# Mutating a minibinder against a bacterial pyrophosphokinase

The target was 2-amino-4-hydroxy-6-hydroxymethyldihydropteridine pyrophosphokinase from Xanthomonadales.

Target sequence: MPRAYVALGSNLGDPRQQVLDALDALARLPGTRVLARSRLYRTPPWGVLEQPAFVNAAALLETELSPHALLDALLAIEQAAGRVRDGERWGPRTLDLDLLHMPGVHLDDARLTLPHPRIAERAFVLLPLNDLDPALELPGQGRVDRLLVQADRAGCDVLP

Starting binder sequence: RSISRAALERLARFSPEVAAAARRRLEEVAERLRRGQGGLVVQDLAFDLKRDLAGLGSEEERREAMREFYREAYRLER

Predicted complex (target, then binder):
Amino acid sequence: MPRAYVALGSNLGDPRQQVLDALDALARLPGTRVLARSRLYRTPPWGVLEQPAFVNAAALLETELSPHALLDALLAIEQAAGRVRDGERWGPRTLDLDLLHMPGVHLDDARLTLPHPRIAERAFVLLPLNDLDPALELPGQGRVDRLLVQADRAGCDVLP
Amino acid sequence: RSISRAALERLARFSPEVAAAARRRLEEVAERLRRGQGGLVVQDLAFDLKRDLAGLGSEEERREAMREFYREAYRLER
Repeated sequence: MPRAYVALGSNLGDPRQQVLDALDALARLPGTRVLARSRLYRTPPWGVLEQPAFVNAAALLETELSPHALLDALLAIEQAAGRVRDGERWGPRTLDLDLLHMPGVHLDDARLTLPHPRIAERAFVLLPLNDLDPALELPGQGRVDRLLVQADRAGCDVLP
Repeated sequence: RSISRAALERLARFSPEVAAAARRRLEEVAERLRRGQGGLVVQDLAFDLKRDLAGLGSEEERREAMREFYREAYRLER
């Protein structure tokens, strides 16, 4: 059964709770199970003191969904988290989900590139991904544990 | 989705190389959103912009450019 790695992030509202709620939402997707989830990480906002820190995590899924169906499901979870009753419009999305990799799948079309091309160097992706599988090989980018050794992890901490 | 006129005017107040770096990353935000890709767009491109700005302008100018990036990037996501 196909496997998928998903990244999660939030820095607005209650970011820890939003990431936890998103992990629960992933477990409710049709034809889908969460096989593992990372620890949660607090990571720095880049360059602006008043910007809240991010909370990041990753999940390993087992899913029957096609790559594009999974992408659509992730977008729906993001939009649901940002919705406000009564239709008022206030601010940006409070939750982000990325499809990082589906082993054995290579895609590069208008909507979706797999593996995700921007994993290397990003401690906020690599730290949680390393919790799931340090030996994971990302075609074209390298092995997660080795990428993490090279990444700048300053300001990144595990949340209890 | 495209960078607002107000944001372009605010960017123009920075030194040219700082303004160009911030504008370039905001264009990437807009492009990824137009493609319907979702994901950690703002966090990812903020990471890139901070690196692009290293050594450009003053520390305060770099900080102000990051503020403008977040302001406009979140507006684009709405």

All structures and binding outcomes described here were predicted computationally, and none was measured.

## Step 1: Q43L

Q43L, in the binder's third helix, was predicted to be harmful relative to the starting design, which remained the baseline. The glutamine had hydrogen-bonded to target T43 and N56 while resting against F54 and F124. Leucine kept those aromatic neighbours and reached target W46, but could not form the hydrogen bonds. This partly aromatic site therefore seemed to reward a polar tip.

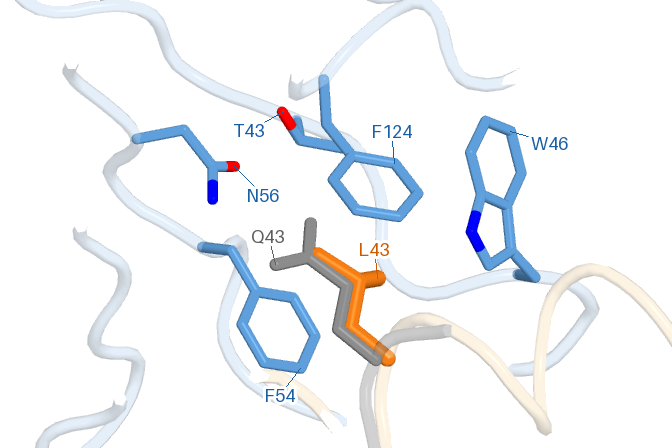
Q43L near target T43, W46, F54, N56 and F124, with the old side chain gray, the new one orange and target residues blue. The close-ups each come from a single predicted structure, whose polar contacts are dashed; the text follows the consensus of the predictions, so the two can differ.

## Step 2: Y74R

Y74R, in the fourth helix, was predicted to be beneficial. Arginine preserved the tyrosine's hydrogen bond to target N11 and its packing against P92, and added a hydrogen bond to Q51. Its flexible chain and branched donor group probably suited this polar patch, even though binder E77 lost a salt bridge to target R93. Y74R entered the baseline.

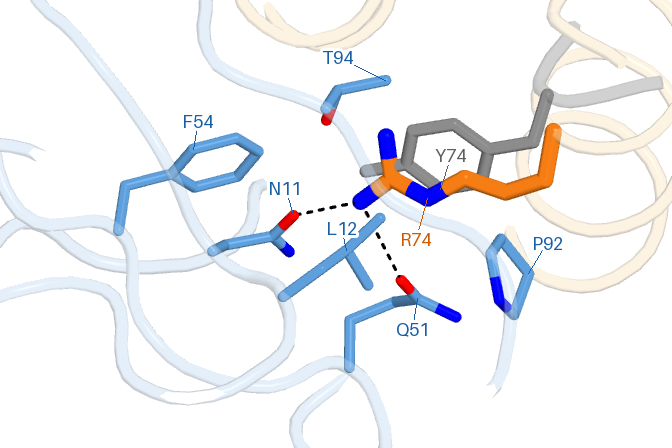
Y74R among target N11, L12, Q51 and P92.

## Step 3: F47Y

In the third helix, F47Y was predicted to be deleterious and was dropped. Both rings lay against target W46, R122 and F124, but tyrosine replaced packing against E121 with a hydrogen bond to its backbone. That bond may not have repaid the cost of removing water from the hydroxyl group.

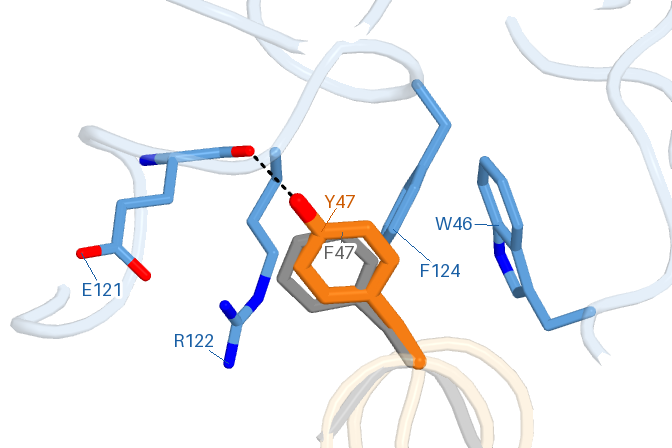
F47Y beside target W46, E121, R122 and F124.

## Step 4: Q43Y, D44Q and L45Y

Together, the third-helix mutations Q43Y, D44Q and L45Y were predicted to be very harmful. In the baseline, binder Q43 hydrogen-bonded to target T43 and N56, binder D44 formed salt bridges with target R118 and R122, and binder L45 only grazed R118. The mutant could not be placed reliably on the target, so its contacts were unknown. Added bulk and lost charge were both plausible causes, and the set was discarded.

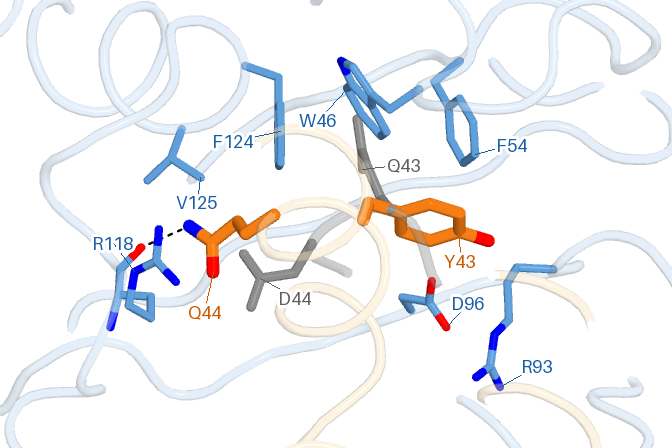
Q43Y and D44Q with target W46, F54, D96, R118 and F124.

## Step 5: D48Y

The third-helix mutation D48Y was predicted to be harmful and was not kept. Aspartate had formed salt bridges with target R118 and R122, whereas tyrosine leaned on R118 and hydrogen-bonded to E121. Beside these arginines, a neutral ring appeared to be a poor substitute for a negative charge.

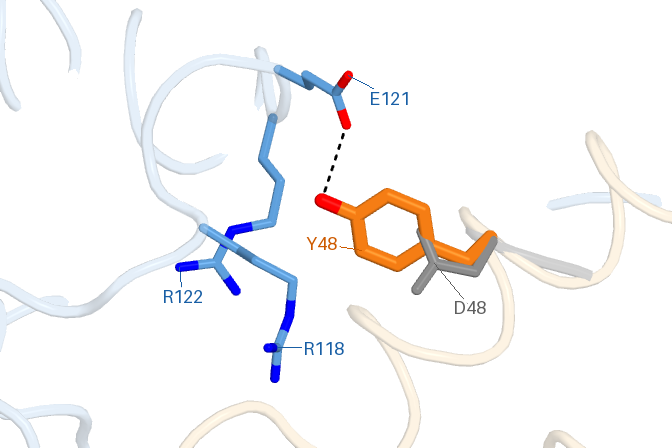
D48Y near target R118, E121 and R122.

## Step 6: G39Y, Q43L and Y70F

Combining G39Y, in the loop before the third helix, with Q43L and the fourth-helix mutation Y70F was predicted to be strongly deleterious. Glycine's backbone hydrogen bonds to target E78 and L97 gave way to tyrosine packing against D98, L100, H116, F124 and V125. Binder L43 again lacked the bonds to target T43 and N56, and binder F70 could not bond to the backbone of target W46. Each mutation traded hydrogen bonding for packing, so none could take the whole blame. The baseline stood.

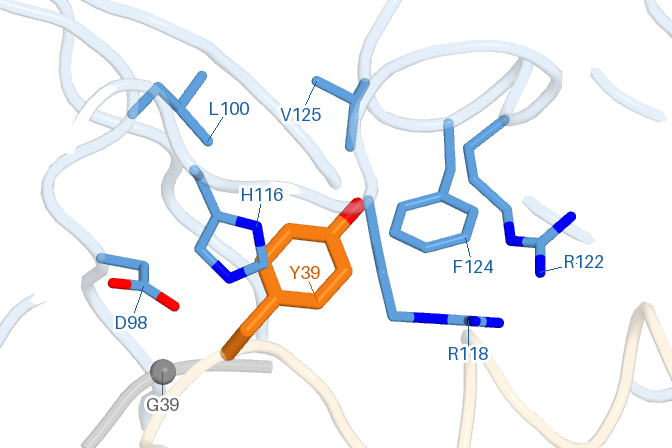
G39Y among target D98, L100, H116, F124 and V125.

## Step 7: G36R

G36R, in the loop after the second helix, was predicted to be helpful. Glycine had scarcely reached target L75; arginine packed against it and made a backbone hydrogen bond to target R111. Binder L40 also gained contact with target L8. These gains apparently outweighed the nearby positive charge of R111 and the loss of backbone bonds from binder G39 and L40 to target E78 and D98. G36R joined Y74R in the baseline.

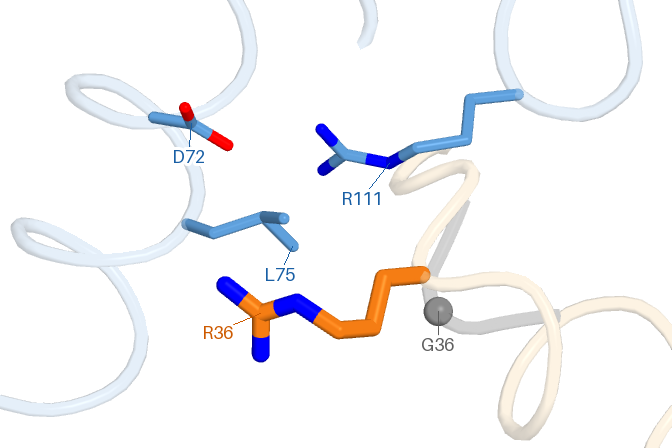
G36R beside target D72, L75 and R111.

## Step 8: A46L, R51I and Y70F

A46L and R51I in the third helix, made with Y70F in the fourth, were predicted to be deleterious. Binder L46 extended its packing from target W46 to P45, but isoleucine gave up the salt bridge to target E121. Phenylalanine touched target F54 while losing the hydrogen bond to the W46 backbone. Binder R36 also lost its contacts with target L75 and R111. The polar losses may have dominated, though their separate effects were unresolved, and nothing was retained.

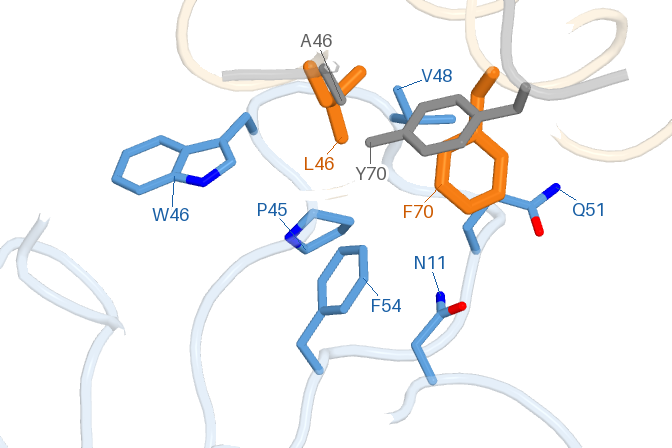
Y70F and A46L with target P45, W46, V48, Q51 and F54.

## Step 9: R74K

R74K, in the fourth helix, was predicted to be harmful, so arginine stayed. In this baseline it hydrogen-bonded to target N11 and Q51 and lay against L12 and P92. Lysine kept only the bond to Q51. Because both residues are positive, arginine's advantage probably came from its reach and broad guanidinium group.

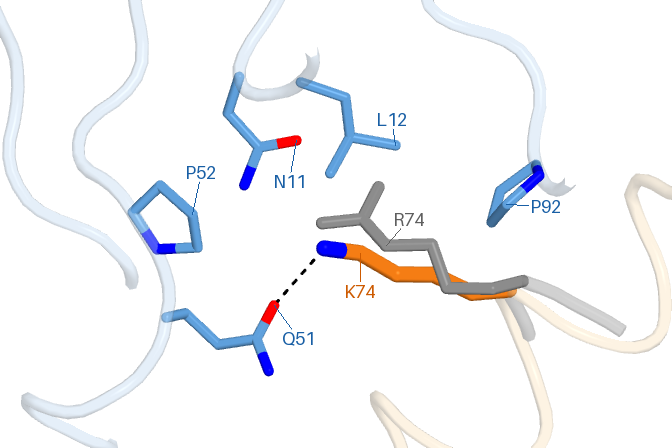
R74K near target N11, L12, Q51 and P92.

## Step 10: R35Y, M66R and Y70F

R35Y at the end of the second helix, with M66R and Y70F in the fourth, was predicted to be highly deleterious. Binder position 35 exchanged a backbone hydrogen bond to target R111 for packing against A110, and binder R36 and Q37 lost their bonds to that same stretch. Binder R66 gained hydrogen bonds to the backbone of target W46 and G47, while binder F70 lacked the tyrosine's bond to W46. Loosening around the binder's loop may have contributed, but no single cause was isolated. The set was rejected.

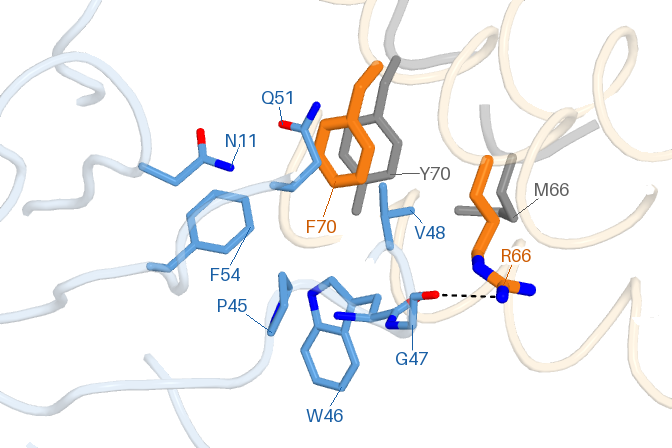
Y70F and M66R with target W46, G47, V48, Q51 and F54.

## Step 11: R32E

The second-helix charge reversal R32E was predicted to be harmful and was not adopted. Glutamate turned a like-charge approach to target R118 into a salt bridge, and binder R35 gained hydrogen bonds to the target. However, binder R36 lost its packing against target L75 and its backbone bond to R111. A locally attractive pairing may thus have disturbed the adjoining loop.

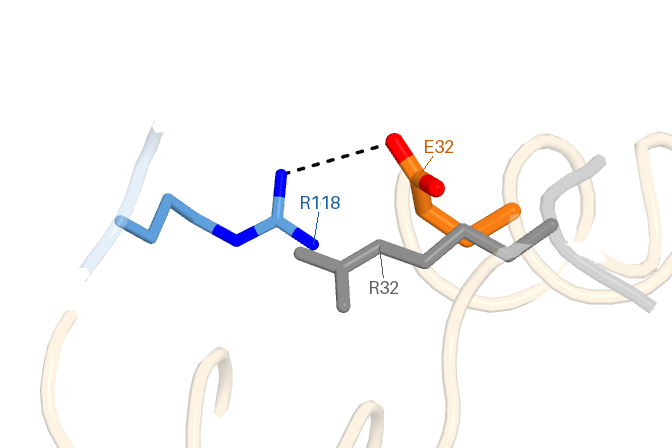
R32E beside target R118.

## Step 12: F47M

F47M, in the third helix, was predicted to be deleterious. Methionine still touched target W46 and R122 but no longer packed against E121 or F124, and binder R36 lost its backbone bond to target R111. In this baseline, the flexible chain seemed to cover the site less well than the ring, and phenylalanine was retained.

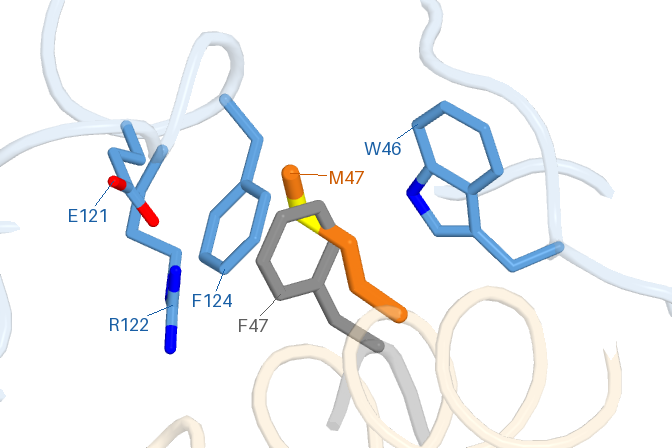
F47M among target W46, E121, R122 and F124.

## Step 13: R35L, K50Y and E77R

R35L, K50Y and E77R, in the second, third and fourth helices respectively, were jointly predicted to be beneficial. Binder L35 kept the backbone bond to target R111, and binder Y50 lay against target W46 and G47 as lysine had. Binder E77 had paired with target R93 but sat near the negative D96; arginine instead formed salt bridges with target E78 and D96 and hydrogen-bonded to the L95 backbone. Better charge matching was a plausible explanation, although the mutations were not tested separately. All three entered the baseline.

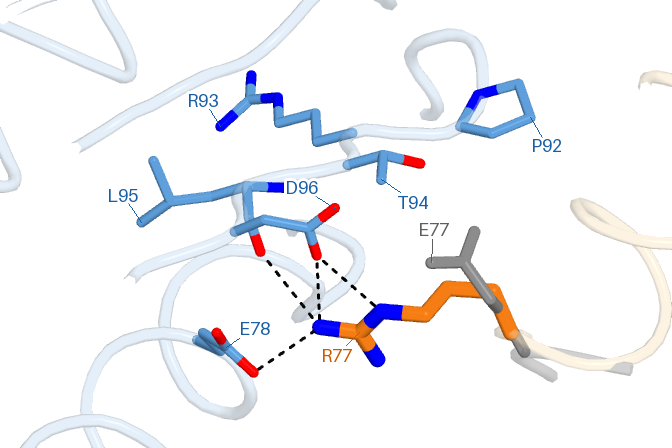
E77R near target E78, R93, L95 and D96.

## Step 14: L40V

In the loop before the third helix, L40V was predicted to be harmful. Leucine had nestled among target A7, L8, D96, L97, D98 and F124, mostly strand residues. Valine reached only target G9 and D96, suggesting that it was too short to fill the pocket. Leucine stayed.

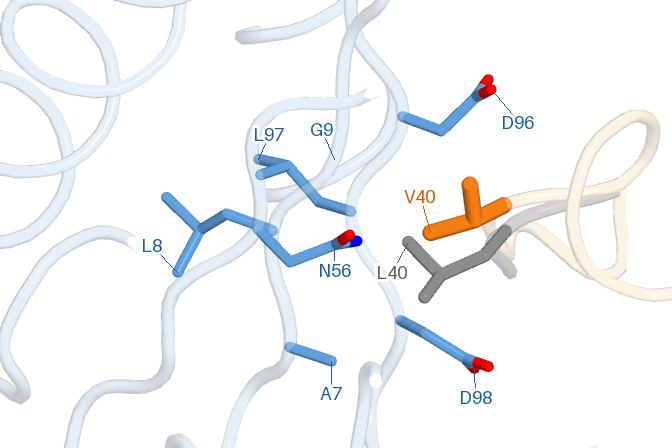
L40V among target A7, L8, G9, D96, L97 and D98.

## Step 15: F47M

Repeated on the updated baseline, F47M was predicted to be neutral and was not carried forward. Methionine kept only target W46 from the ring's packing partners, while binder V42 gained a backbone bond to target D96 and binder A46 regained contact with W46. These gains may have compensated, but the contacts did not clearly explain the difference from step 12. The ring's value appeared to depend on the surrounding sequence.

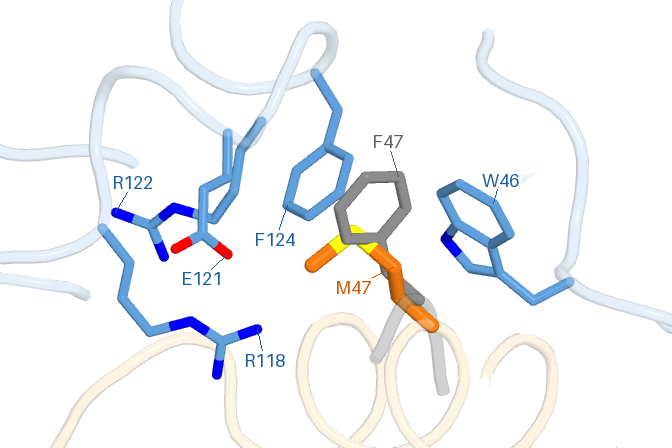
F47M with target W46, R118, E121, R122 and F124.

## Step 16: V41F

V41F, at the start of the third helix, was predicted to be deleterious and was discarded. Both residues made the same backbone hydrogen bond to target D96, and nothing changed elsewhere at the interface. The contacts offered no explanation.

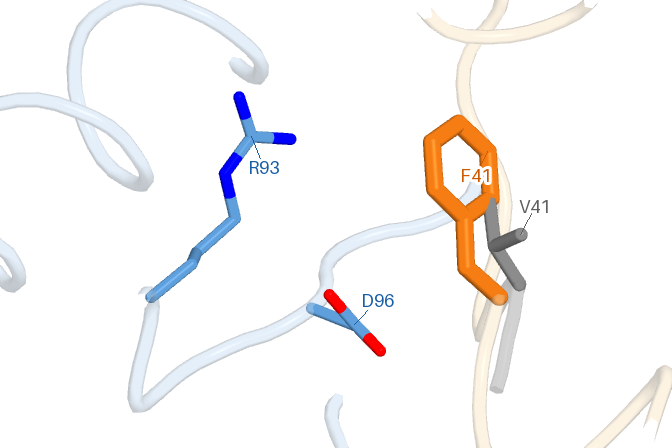
V41F near target R93 and D96.

## Step 17: R77K

The fourth-helix mutation R77K was predicted to be harmless, though with no clear gain the baseline kept arginine. Lysine preserved the salt bridges to target E78 and D96, lost the hydrogen bond to the L95 backbone and rested against R93. Positive charge seemed to be the main requirement here, unlike at binder position 74.

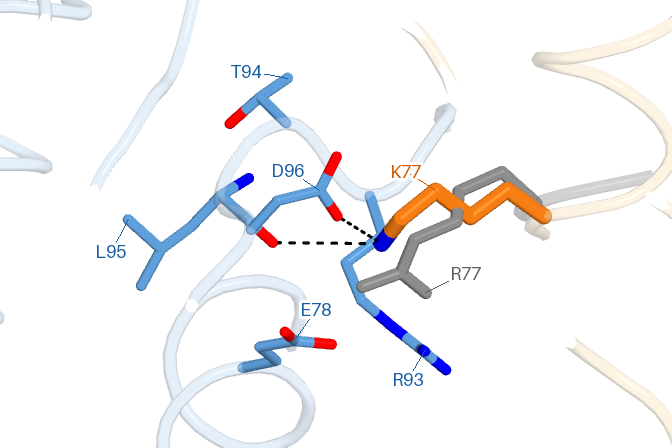
R77K beside target E78, R93, L95 and D96.

## Step 18: E28K, G39L and R77N

The combination of E28K in the second helix, G39L in the following loop and R77N in the fourth helix was predicted to be severely harmful. Binder position 28 lost its salt bridge to target R118, and position 77 lost those to target E78 and D96. Leucine contacted target D98, H116, R118 and V125, but the glycine's backbone pairing with L97 disappeared. Either the lost charge pairs or a displaced loop could have contributed, and the baseline was unchanged.

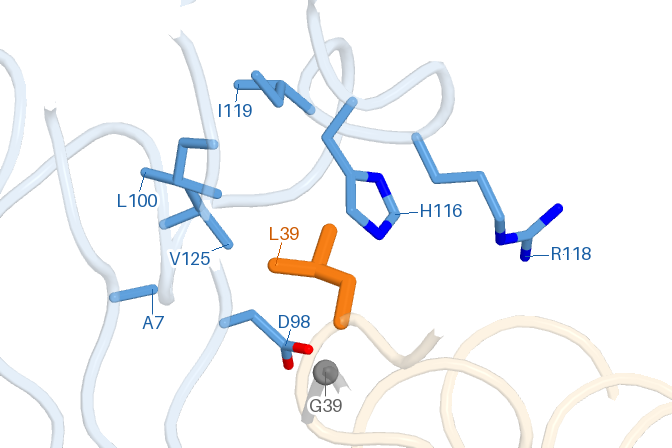
G39L among target D98, H116, R118 and V125.

## The resulting design

The best design carried R35L, G36R, K50Y, Y74R and E77R. It was predicted to be a far better binder than the starting design, with a confidently modelled interface.

Final binder sequence: RSISRAALERLARFSPEVAAAARRRLEEVAERLRLRQGGLVVQDLAFDLYRDLAGLGSEEERREAMREFYREARRLRR

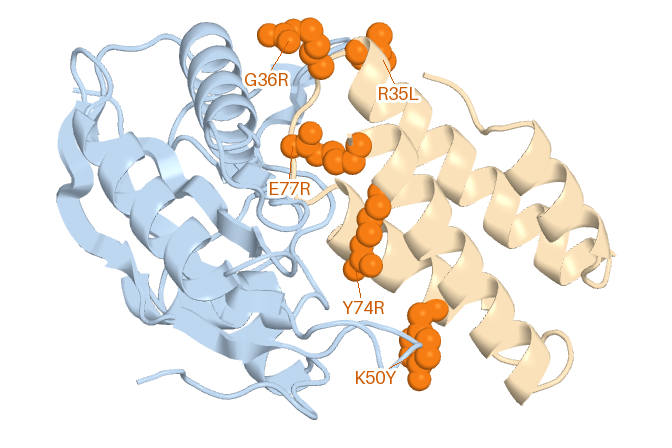
The final complex, with the target pale blue, the binder pale orange and side chains that differ from the start as orange spheres.

## What the predictions favored

In the binder's loop, the predictions favored R36 against target L75 and a leucine at position 40 to reach into the target's strands. Glycine at position 39 paired with the backbone of target L97; bulky replacements fared very poorly, though only combinations were tried.

In the third helix, they favored a polar Q43 for target T43 and N56, and an acidic D48 for target R118 and R122, with binder D44 also pairing with R122. Position 47 suited a nonpolar side chain against target W46, most consistently phenylalanine.

In the fourth helix, they favored arginine over tyrosine or lysine at position 74, near target Q51, and accepted either arginine or lysine at position 77, facing target E78 and D96. Binder Y70 bonded to the backbone of target W46, and every combination lacking its hydroxyl fared worse, although Y70F was never tested alone.

The predictions argued against trading hydrogen bonds or salt bridges for bulk, shortening binder L40, adding a hydroxyl to F47, or placing phenylalanine at position 41. Even a new salt bridge, as with R32E, was disfavored when it came with lost contacts in the neighbouring loop.